# Substitutions in a minibinder against sulfopyruvate decarboxylase

The target is an archaeal sulfopyruvate decarboxylase.

Target sequence: MNTDTPADQYECTARLLSITPDAAIVSNLGVASYVLAGVEDRARNFYQWGSMGSTTPIGLGLALALDDPVTVLDGDGSMVMSLGALATVADQNPPNLTVVVWDNGQYGTTGGQPSASRTVDFAAVARDVGLAATHVSTTDDFEAAYADAVASDEATVVVCDVEPVDPDERPPFDFAHIKWRFRDAVAPSE

Starting binder sequence: SSLADDPDFIDPNPALSAQQTAEWISRQTGESEEYVEEKAREIYQKYKDSGDDAGFYADLFKEFLN

Here is the predicted structure of the unmutated complex.
């Protein structure tokens, strides 16, 4: 089968985990979290499911508190709701932060109503507020861009065009939360 | 009660995200959720009028992870 489609989000996620196996990851609710959990559920995965638009601010806060790599896995809809967060990321510029935006381009037209997320060039916006930013469309280019971002001395935004996915295993909304509860239930407090 | 029910939080959605963060910190550190939530409420007062969400989360994480 021909793979004319944009980057494979599952493969990209597996490769970023391989490059930064000790990263703390803050992932946006929905597809980003389902894909991350499906590739590898880890103690350091923070599956954000509360307020849409909070994913990048939480990740920035975490990067300011840790020396370890911090990676945000944000969605295009979530990033539109928090574009101002990019200015704050640029101002703080933590070297250990990489903000990945999965841009799946879905649902660009619905009965004549435009989608704001389809008119935003996230890499251009990031660059306008002073961030290093790259826009890629293949899994191999994503891997290279992510490795470069992690190696750099500055916070970097990587926008990746991905094929829309419908995860084969759709854990319930609580799946990631249930995994955390399971680990918490075996905590050594006794 | 949870941070989502705290009348000092202006927007339930930000309180819910702060609650998730407190639960995550509790699992990473072994501190009780109640103690982390108490600190989150104290820190949130500093930020509730500014819209500086990243500053709030930075202070909260630094309190426990540093």
């Amino acid at each position: 089968m021909n793979t004319d489609t944009p980057a494979d989000q599952y493969e990209c996620t597996a490769r970023l985990l391989s490059i930064t196996p000790d990263a703390a990851i803050v992932s946006n609710l929905g597809v980003a979290s389902y894909v991350l959990a499906g590739v590898e559920d880890r103690a350091r995965n923070f599956y954000q499911w509360g307020s849409m638009g909070s994913t990048t601010p939480i990740g920035l806060g975490l990067a300011l508190a840790l020396d370890d790599p911090v990676t945000v896995l944000d969605g295009d809809g979530s990033m539109v709701m928090s574009l101002g967060a990019l200015a704050t990321v640029a101002d703080q510029n933590p070297p250990n932060l990489t903000v990945v935006v999965w841009d799946n381009g879905q649902y660009g037209t619905t009965g004549g109503q435009p989608s704001a997320s389809r008119t935003v060039d996230f890499a251009a916006v990031a660059r306008d507020v002073g961030l290093a930013a790259t826009h890629v469309s293949t899994t191999d280019d994503f891997e290279a861009a992510y490795a470069d971002a992690v190696a750099s001395d500055e916070a970097t935004v990587v926008v990746c065009d991905v094929e829309p996915v419908d995860p084969d295993e759709r854990p319930p909304f609580d799946f990631a939360h249930i995994k955390w509860r399971f680990r918490d239930a075996v905590a050594p407090s006794e | 009660s949870s941070l989502a029910d705290d009348p000092d939080f202006i927007d339930p959605n930000p309180a819910l995200s702060a609650q998730q963060t407190a639960e995550w910190i509790s699992r990473q550190t072994g501190e009780s959720e109640e103690y982390v939530e108490e600190k989150a409420r104290e820190i949130y007062q500093k930020y509730k009028d500014s819209g500086d969400d990243a500053g709030f989360y930075a202070d909260l994480f630094k309190e426990f992870l540093n």

All structures and outcomes here are computed predictions, untested by experiment.

## 1. R27A, Y57A, F61I

For the R27A/Y57A/F61I variant, predicted binding strength shrinks sharply from the baseline, the starting design. There, binder R27 in helix 1 rests against target W180, while in helix 3, Y57 meets target I58 and F61 covers target I58, G61 and L62. The variant cannot be placed reliably. Lost packing is a plausible cause, but the three substitutions cannot be separated.

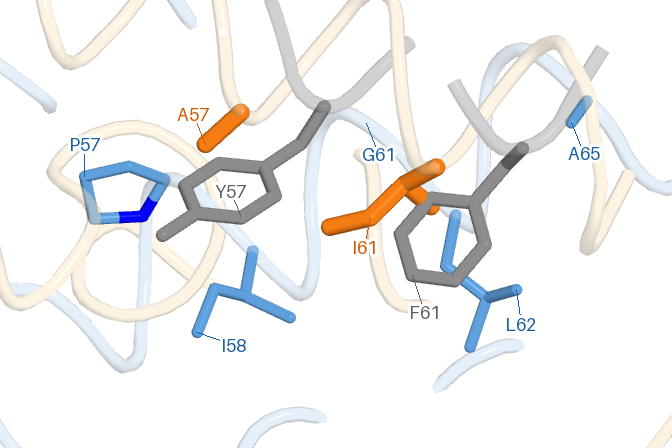
F61I and Y57A overlaid on the baseline pose, with old side chains gray, new ones orange, and target P57, I58, G61, L62 and A65 blue. These views use one predicted model apiece and draw its polar contacts as dashes; the discussion ignores those that don't recur across predictions.

## 2. E23Y, R27F, Q28V

With E23Y, R27F and Q28V, the binder is predicted to be looser than the baseline. In helix 1, E23 has no stable partner, R27 touches target W180, and Q28 hydrogen-bonds to the backbone of target A43. A valine side chain cannot make that bond, which may contribute, although the new pose is uncertain.

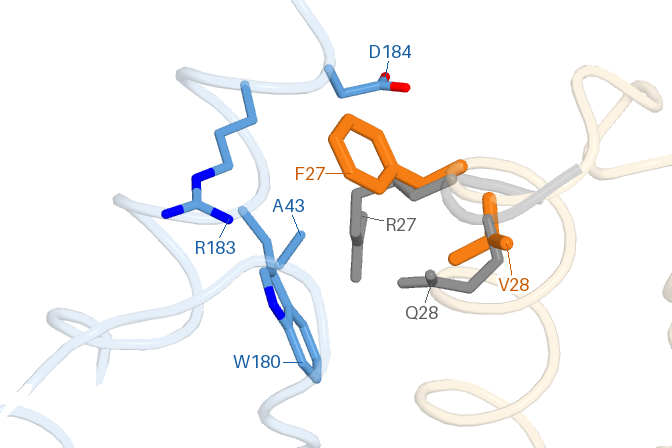
R27F and Q28V overlaid on the baseline pose, near target A43, W180, R183 and D184.

## 3. E23R, Q28K, Y57D

Against the target, the modelled E23R/Q28K/Y57D form performs far worse than the baseline. It has no dependable pose. Besides reversing the charge at binder position 23, it replaces the amide that bonds to target A43 and the ring that meets target I58. Aspartate would suit that nonpolar neighbor poorly, though its effect is not isolated.

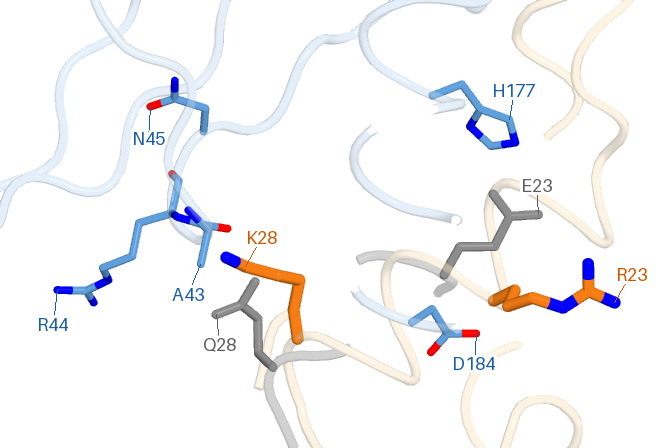
Q28K and E23R overlaid on the baseline pose, near target A43, R44, N45, H177 and D184.

## 4. F61W

Making F61W alone is expected to compromise binding. Binder F61 lies against a target helix at I58, G61 and L62, where glycine's lack of a side chain lets a ring come close. Tryptophan is also aromatic but may be too bulky here; its own contacts cannot be assigned with confidence.

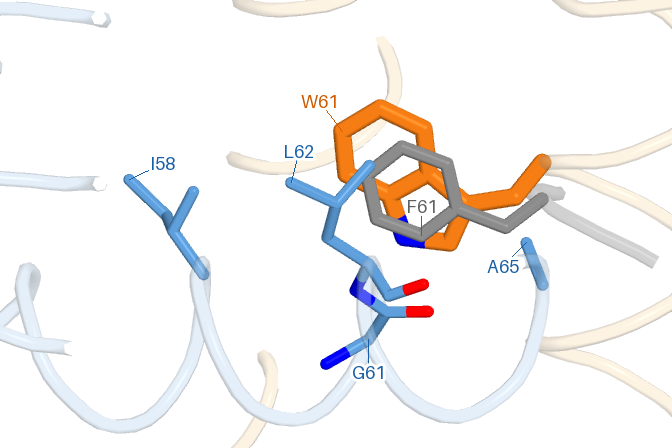
F61W with target I58, G61, L62 and A65.

## 5. Q20I, W24Y, Q28L

The thing to know about Q20I/W24Y/Q28L is that it weakens the predicted interaction. Binder Q20 lies against target F46 and W49 and hydrogen-bonds to the backbone of W49 and G50, while binder W24 contacts target F46 and L62. Replacing both glutamines removes their side-chain hydrogen bonding, and tyrosine offers a smaller ring. Any of these could matter, and the variant's placement is unresolved.

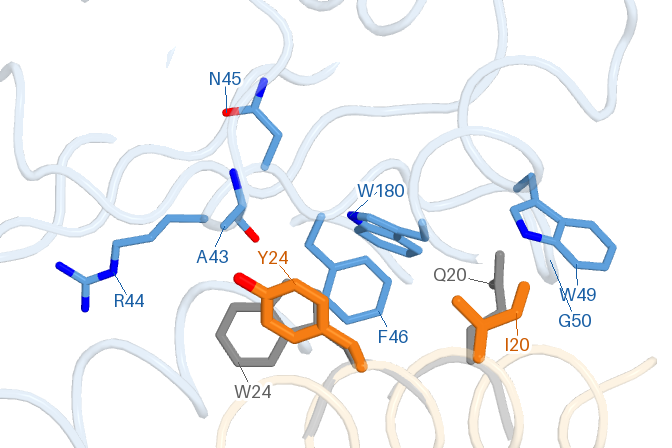
W24Y and Q20I overlaid on the baseline pose, near target residues including N45, F46, W49 and G50.

## 6. S2N

The predicted outcome of S2N for engagement of the target is an improvement. Neither serine nor asparagine makes a lasting target contact from the binder's N-terminal loop. The pose shifts, but the contacts do not explain the gain. S2N joins the baseline.

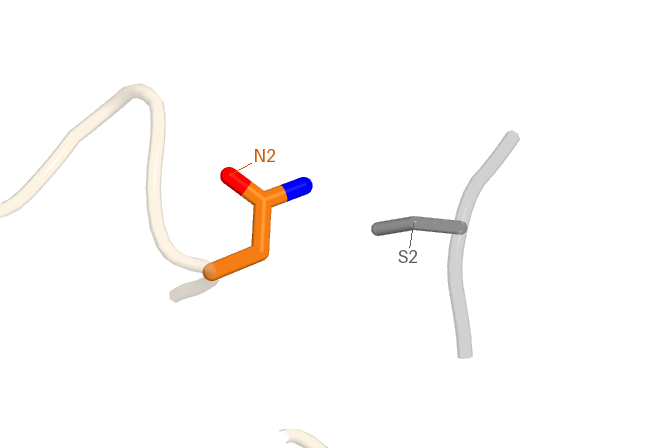
S2N, with the old binder overlaid on the new pose and no target residue close enough to draw.

## 7. D5N, L16E, Y35K, D52F

For the D5N/L16E/Y35K/D52F variant, computed binding strength grows. In helix 1, L16 sits against target G50, whereas E16 only grazes it in a shifted pose. Binder loop positions 5 and 52 and helix 2 position 35 have no consistent target contact before or after. These contacts offer no clear explanation, and all four substitutions carry forward together.

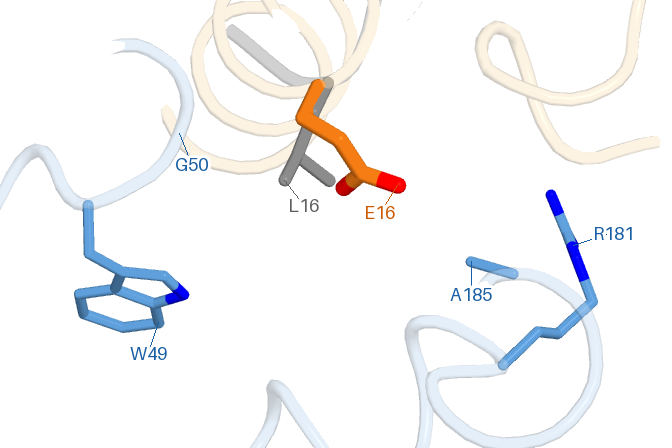
L16E with target W49, G50, R181 and A185.

## 8. W24E

With W24E, the binder is predicted to be far looser than the baseline. Binder W24 now nestles against target R44, F46 and L62 and hydrogen-bonds to the backbone of N45, on a strand. Glutamate yields no trustworthy pose, probably because it offers neither the broad nonpolar face nor the hydrogen-bond donor of the indole ring.

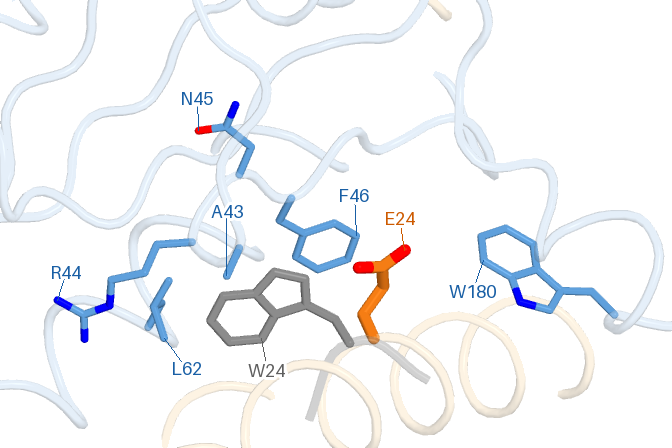
W24E overlaid on the baseline pose, near target residues including R44, N45, F46 and L62.

## 9. F61H

Against the target, the modelled F61H form performs far worse than the baseline. Phenylalanine covers target I58, G61 and L62, while the histidine variant has no clear placement. Histidine keeps a ring but is smaller and more polar. Together with F61W, this suggests that the patch selects for both size and hydrophobicity.

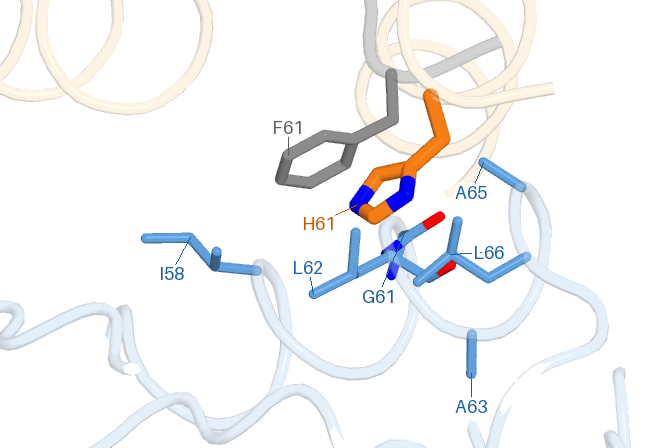
F61H overlaid on the baseline pose, near target residues including I58, G61, L62 and A65.

## 10. W24D

Making W24D is expected to compromise binding severely. The indole that spans target R44, F46 and L62 and bonds to N45 is gone, and no reliable pose emerges. Both acidic replacements fare badly, suggesting that a small charged group cannot stand in for the ring, whatever its reach.

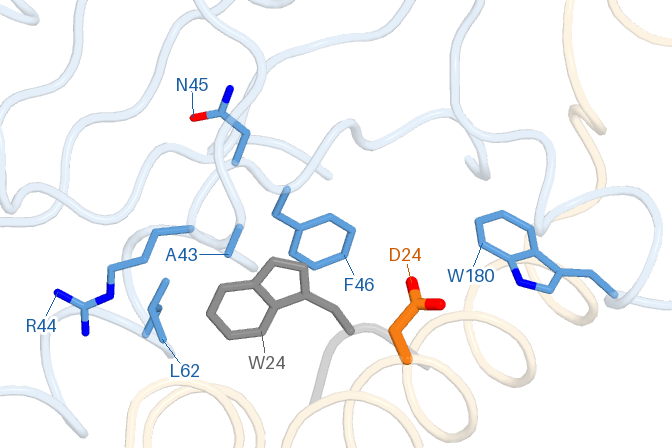
W24D overlaid on the baseline pose, near target residues including R44, N45, F46 and L62.

## 11. N2S, S17A, F52D

Taken together, N2S, S17A and F52D leave the predicted interaction about the same. Binder S17 in helix 1 hydrogen-bonds to target Q48 and the S51 backbone; alanine only brushes target Q48, S51, S54 and I58. The two loop reversions have no stable contacts before or after.

As the pose shifts, the backbone of binder N13 gains a hydrogen bond to target S51, while binder Q20 loses its bond to target G50 and binder A54 leaves target P57. Gains and losses may offset each other. The baseline stays.

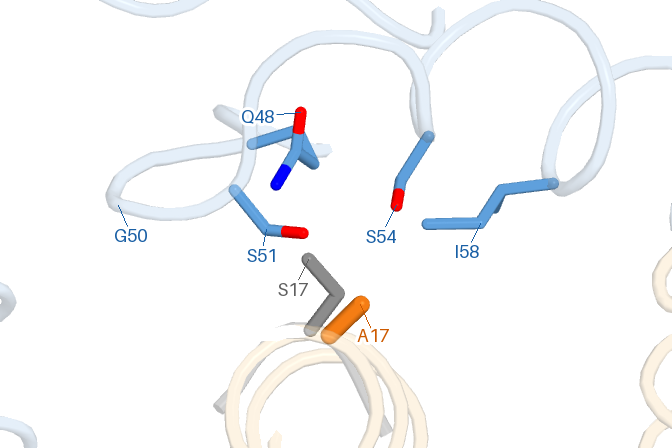
S17A with target Q48, G50, S51, S54 and I58.

## 12. S1D

The predicted outcome of S1D is essentially no change in engagement. The pose moves, but the binder's first residue has no regular target partner as either serine or aspartate. The baseline keeps S1.

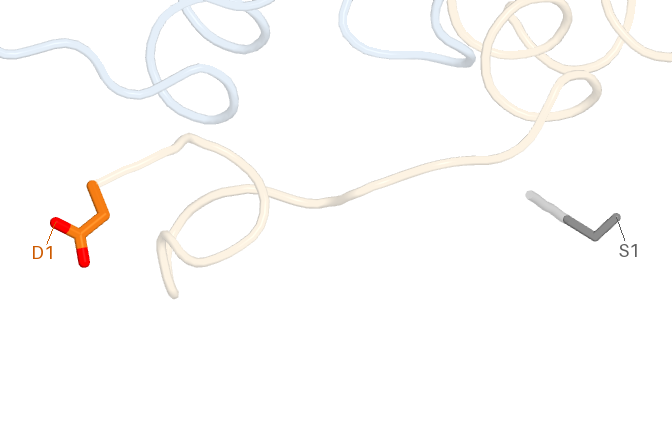
S1D, with the old binder overlaid on the new pose and no target residue close enough to draw.

## 13. P14F, T21V, S50T

For the P14F/T21V/S50T variant, predicted binding strength grows. In helix 1, T21 contacts target F46, and V21 reaches target I58 as well; trading a hydroxyl for a methyl plausibly suits these nonpolar neighbors. Binder P14 skims target S51, but F14 has no lasting contact, nor does either residue at loop position 50.

The pose shifts, bringing binder F52 against target T88 and Q92. Binder S17 gains a hydrogen bond to target S54 and loses one to the S51 backbone, and binder K62 leaves target L64. No single substitution can take the credit, and all three enter the baseline.

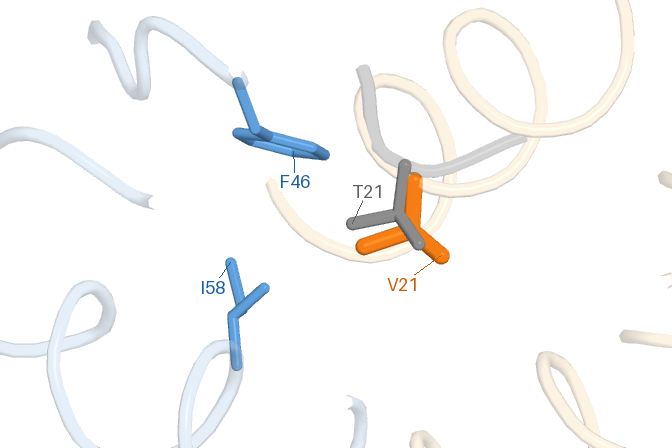
T21V with target F46 and I58.

## 14. K62R

With K62R, the binder is predicted to be on par with the baseline. In helix 3, arginine keeps lysine's contact with target A65 and adds a hydrogen bond to the backbone of target L64. The bond may only repay the cost of ordering and desolvating a flexible side chain. K62 stays.

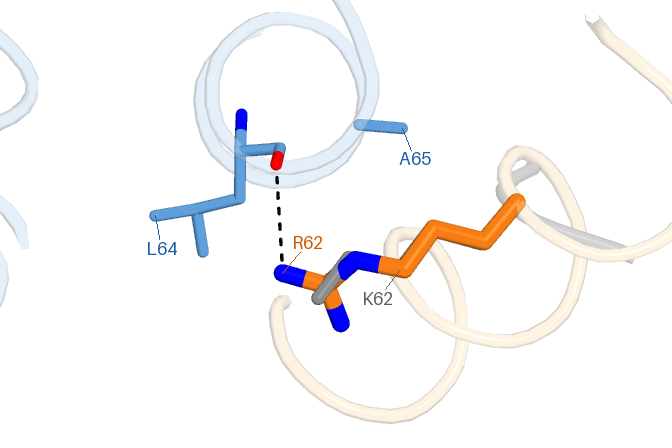
K62R with target L64 and A65.

## 15. D8Q

Against the target, the modelled D8Q form performs better than the baseline. The substitution removes a negative charge from a binder loop, but neither residue touches the target consistently, so the contacts leave the gain unexplained. D8Q carries forward.

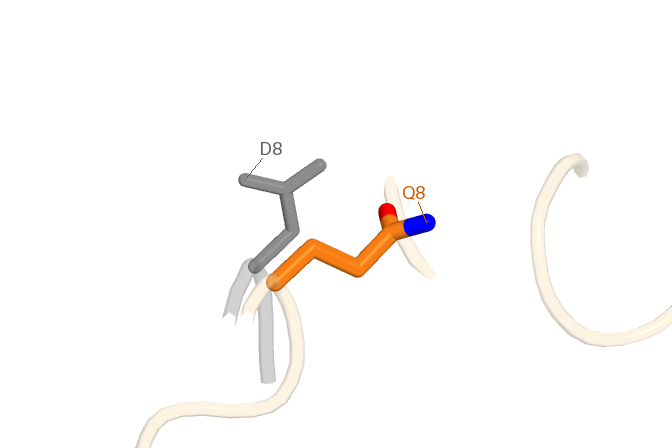
D8Q, with no target residue close enough to draw.

## 16. R27E

Making R27E is expected to leave binding largely untouched. In this baseline, binder R27 has no persistent target contact, while glutamate forms a salt bridge with target R181. Charged pairs compete with water, which may explain the lack of benefit. R27 stays.

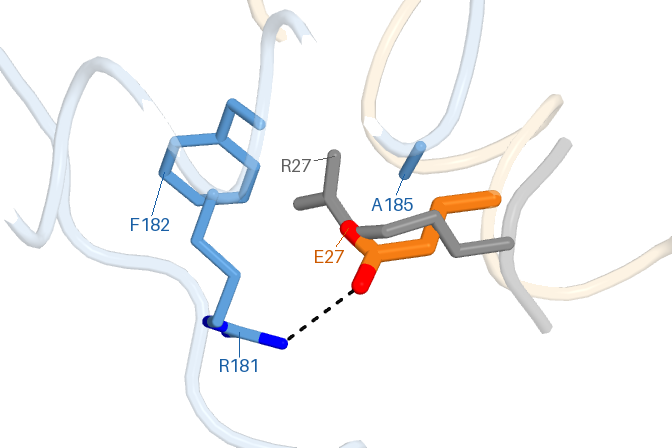
R27E with target R181, F182 and A185.

## 17. E16D, E34L, F61V

The main point about E16D/E34L/F61V is that it greatly weakens the predicted interaction. Binder E16 now lies against target W49 and G50, binder F61 covers target I58, G61, L62 and A65, and E34 in helix 2 has no stable partner. The variant's pose is uncertain. Losing the phenyl ring is a likely cause given the other results at position 61, but E16D and E34L may contribute.

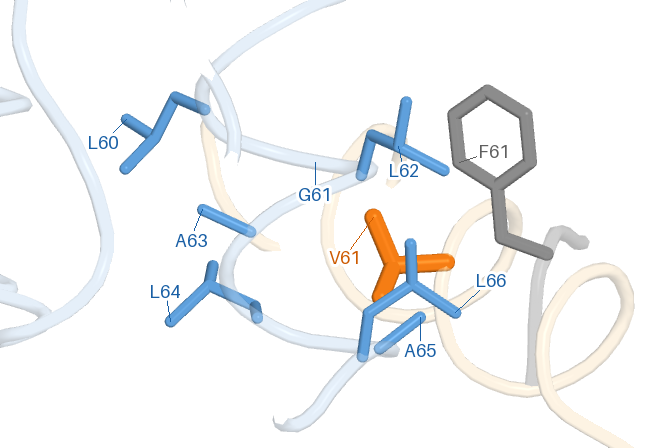
F61V overlaid on the baseline pose, near target L60 through L66.

## 18. Y57W

The predicted outcome of Y57W for engagement of the target is a loss. Both rings rest on target P57 and I58, so the contacts alone do not explain it; the larger indole may fit less comfortably. Y57 stays.

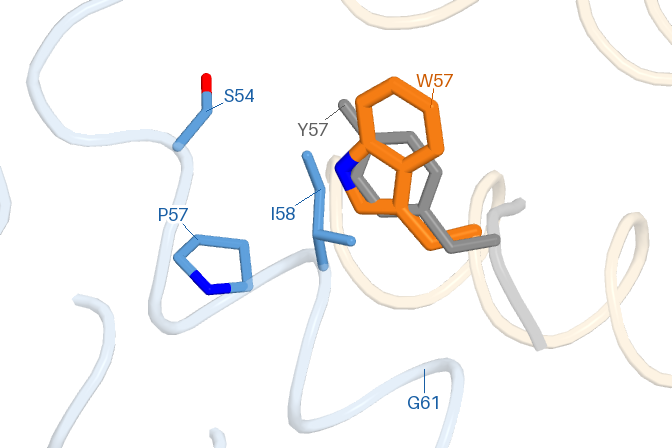
Y57W with target S54, P57, I58 and G61.

## The resulting design and what the target favors

The best design is variant 15, carrying S2N, D5N, D8Q, P14F, L16E, T21V, Y35K, S50T and D52F. It is predicted to bind far better than the start, with a confidently modelled interface.

Final binder sequence: SNLANDPQFIDPNFAESAQQVAEWISRQTGESEEKVEEKAREIYQKYKDTGFDAGFYADLFKEFLN

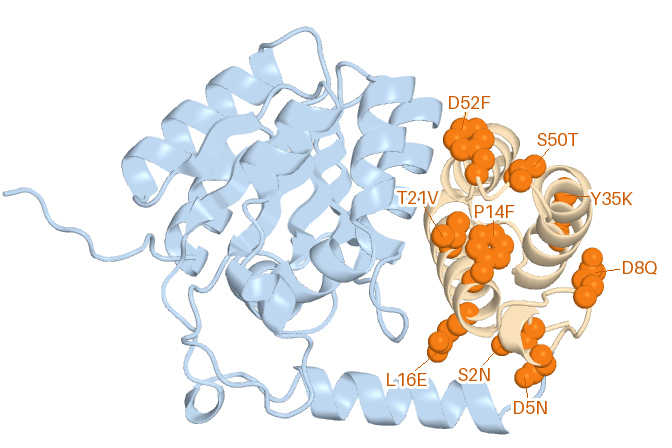
The final complex, with the target pale blue, the binder pale orange and side chains that differ from the start as orange spheres.

The predictions favor a nonpolar face on binder helices 1 and 3, covering target F46 and the helix from P57 to A65. Single substitutions support tryptophan at binder position 24, tyrosine at 57 and phenylalanine at 61. Binder V21, F52, A54, A58 and L65 extend the packing, though their individual contributions are not isolated.

Alongside this face, the favored design has neutral polar side chains that hydrogen-bond: binder S17 to target S51 and S54, and binder Q20 and Q28 to the target backbone at W49 and A43, respectively.

The predictions argue against acidic residues at binder position 24, histidine at 61, and tryptophan at 57 or 61. Small replacements at 57 and 61 also look unfavorable, though alanine, aspartate, isoleucine and valine appear there only in combinations. Extra polar contacts from positions 27 and 62 bring no clear benefit, whereas loop substitutions such as S2N and D8Q can improve predicted binding without a stable target contact.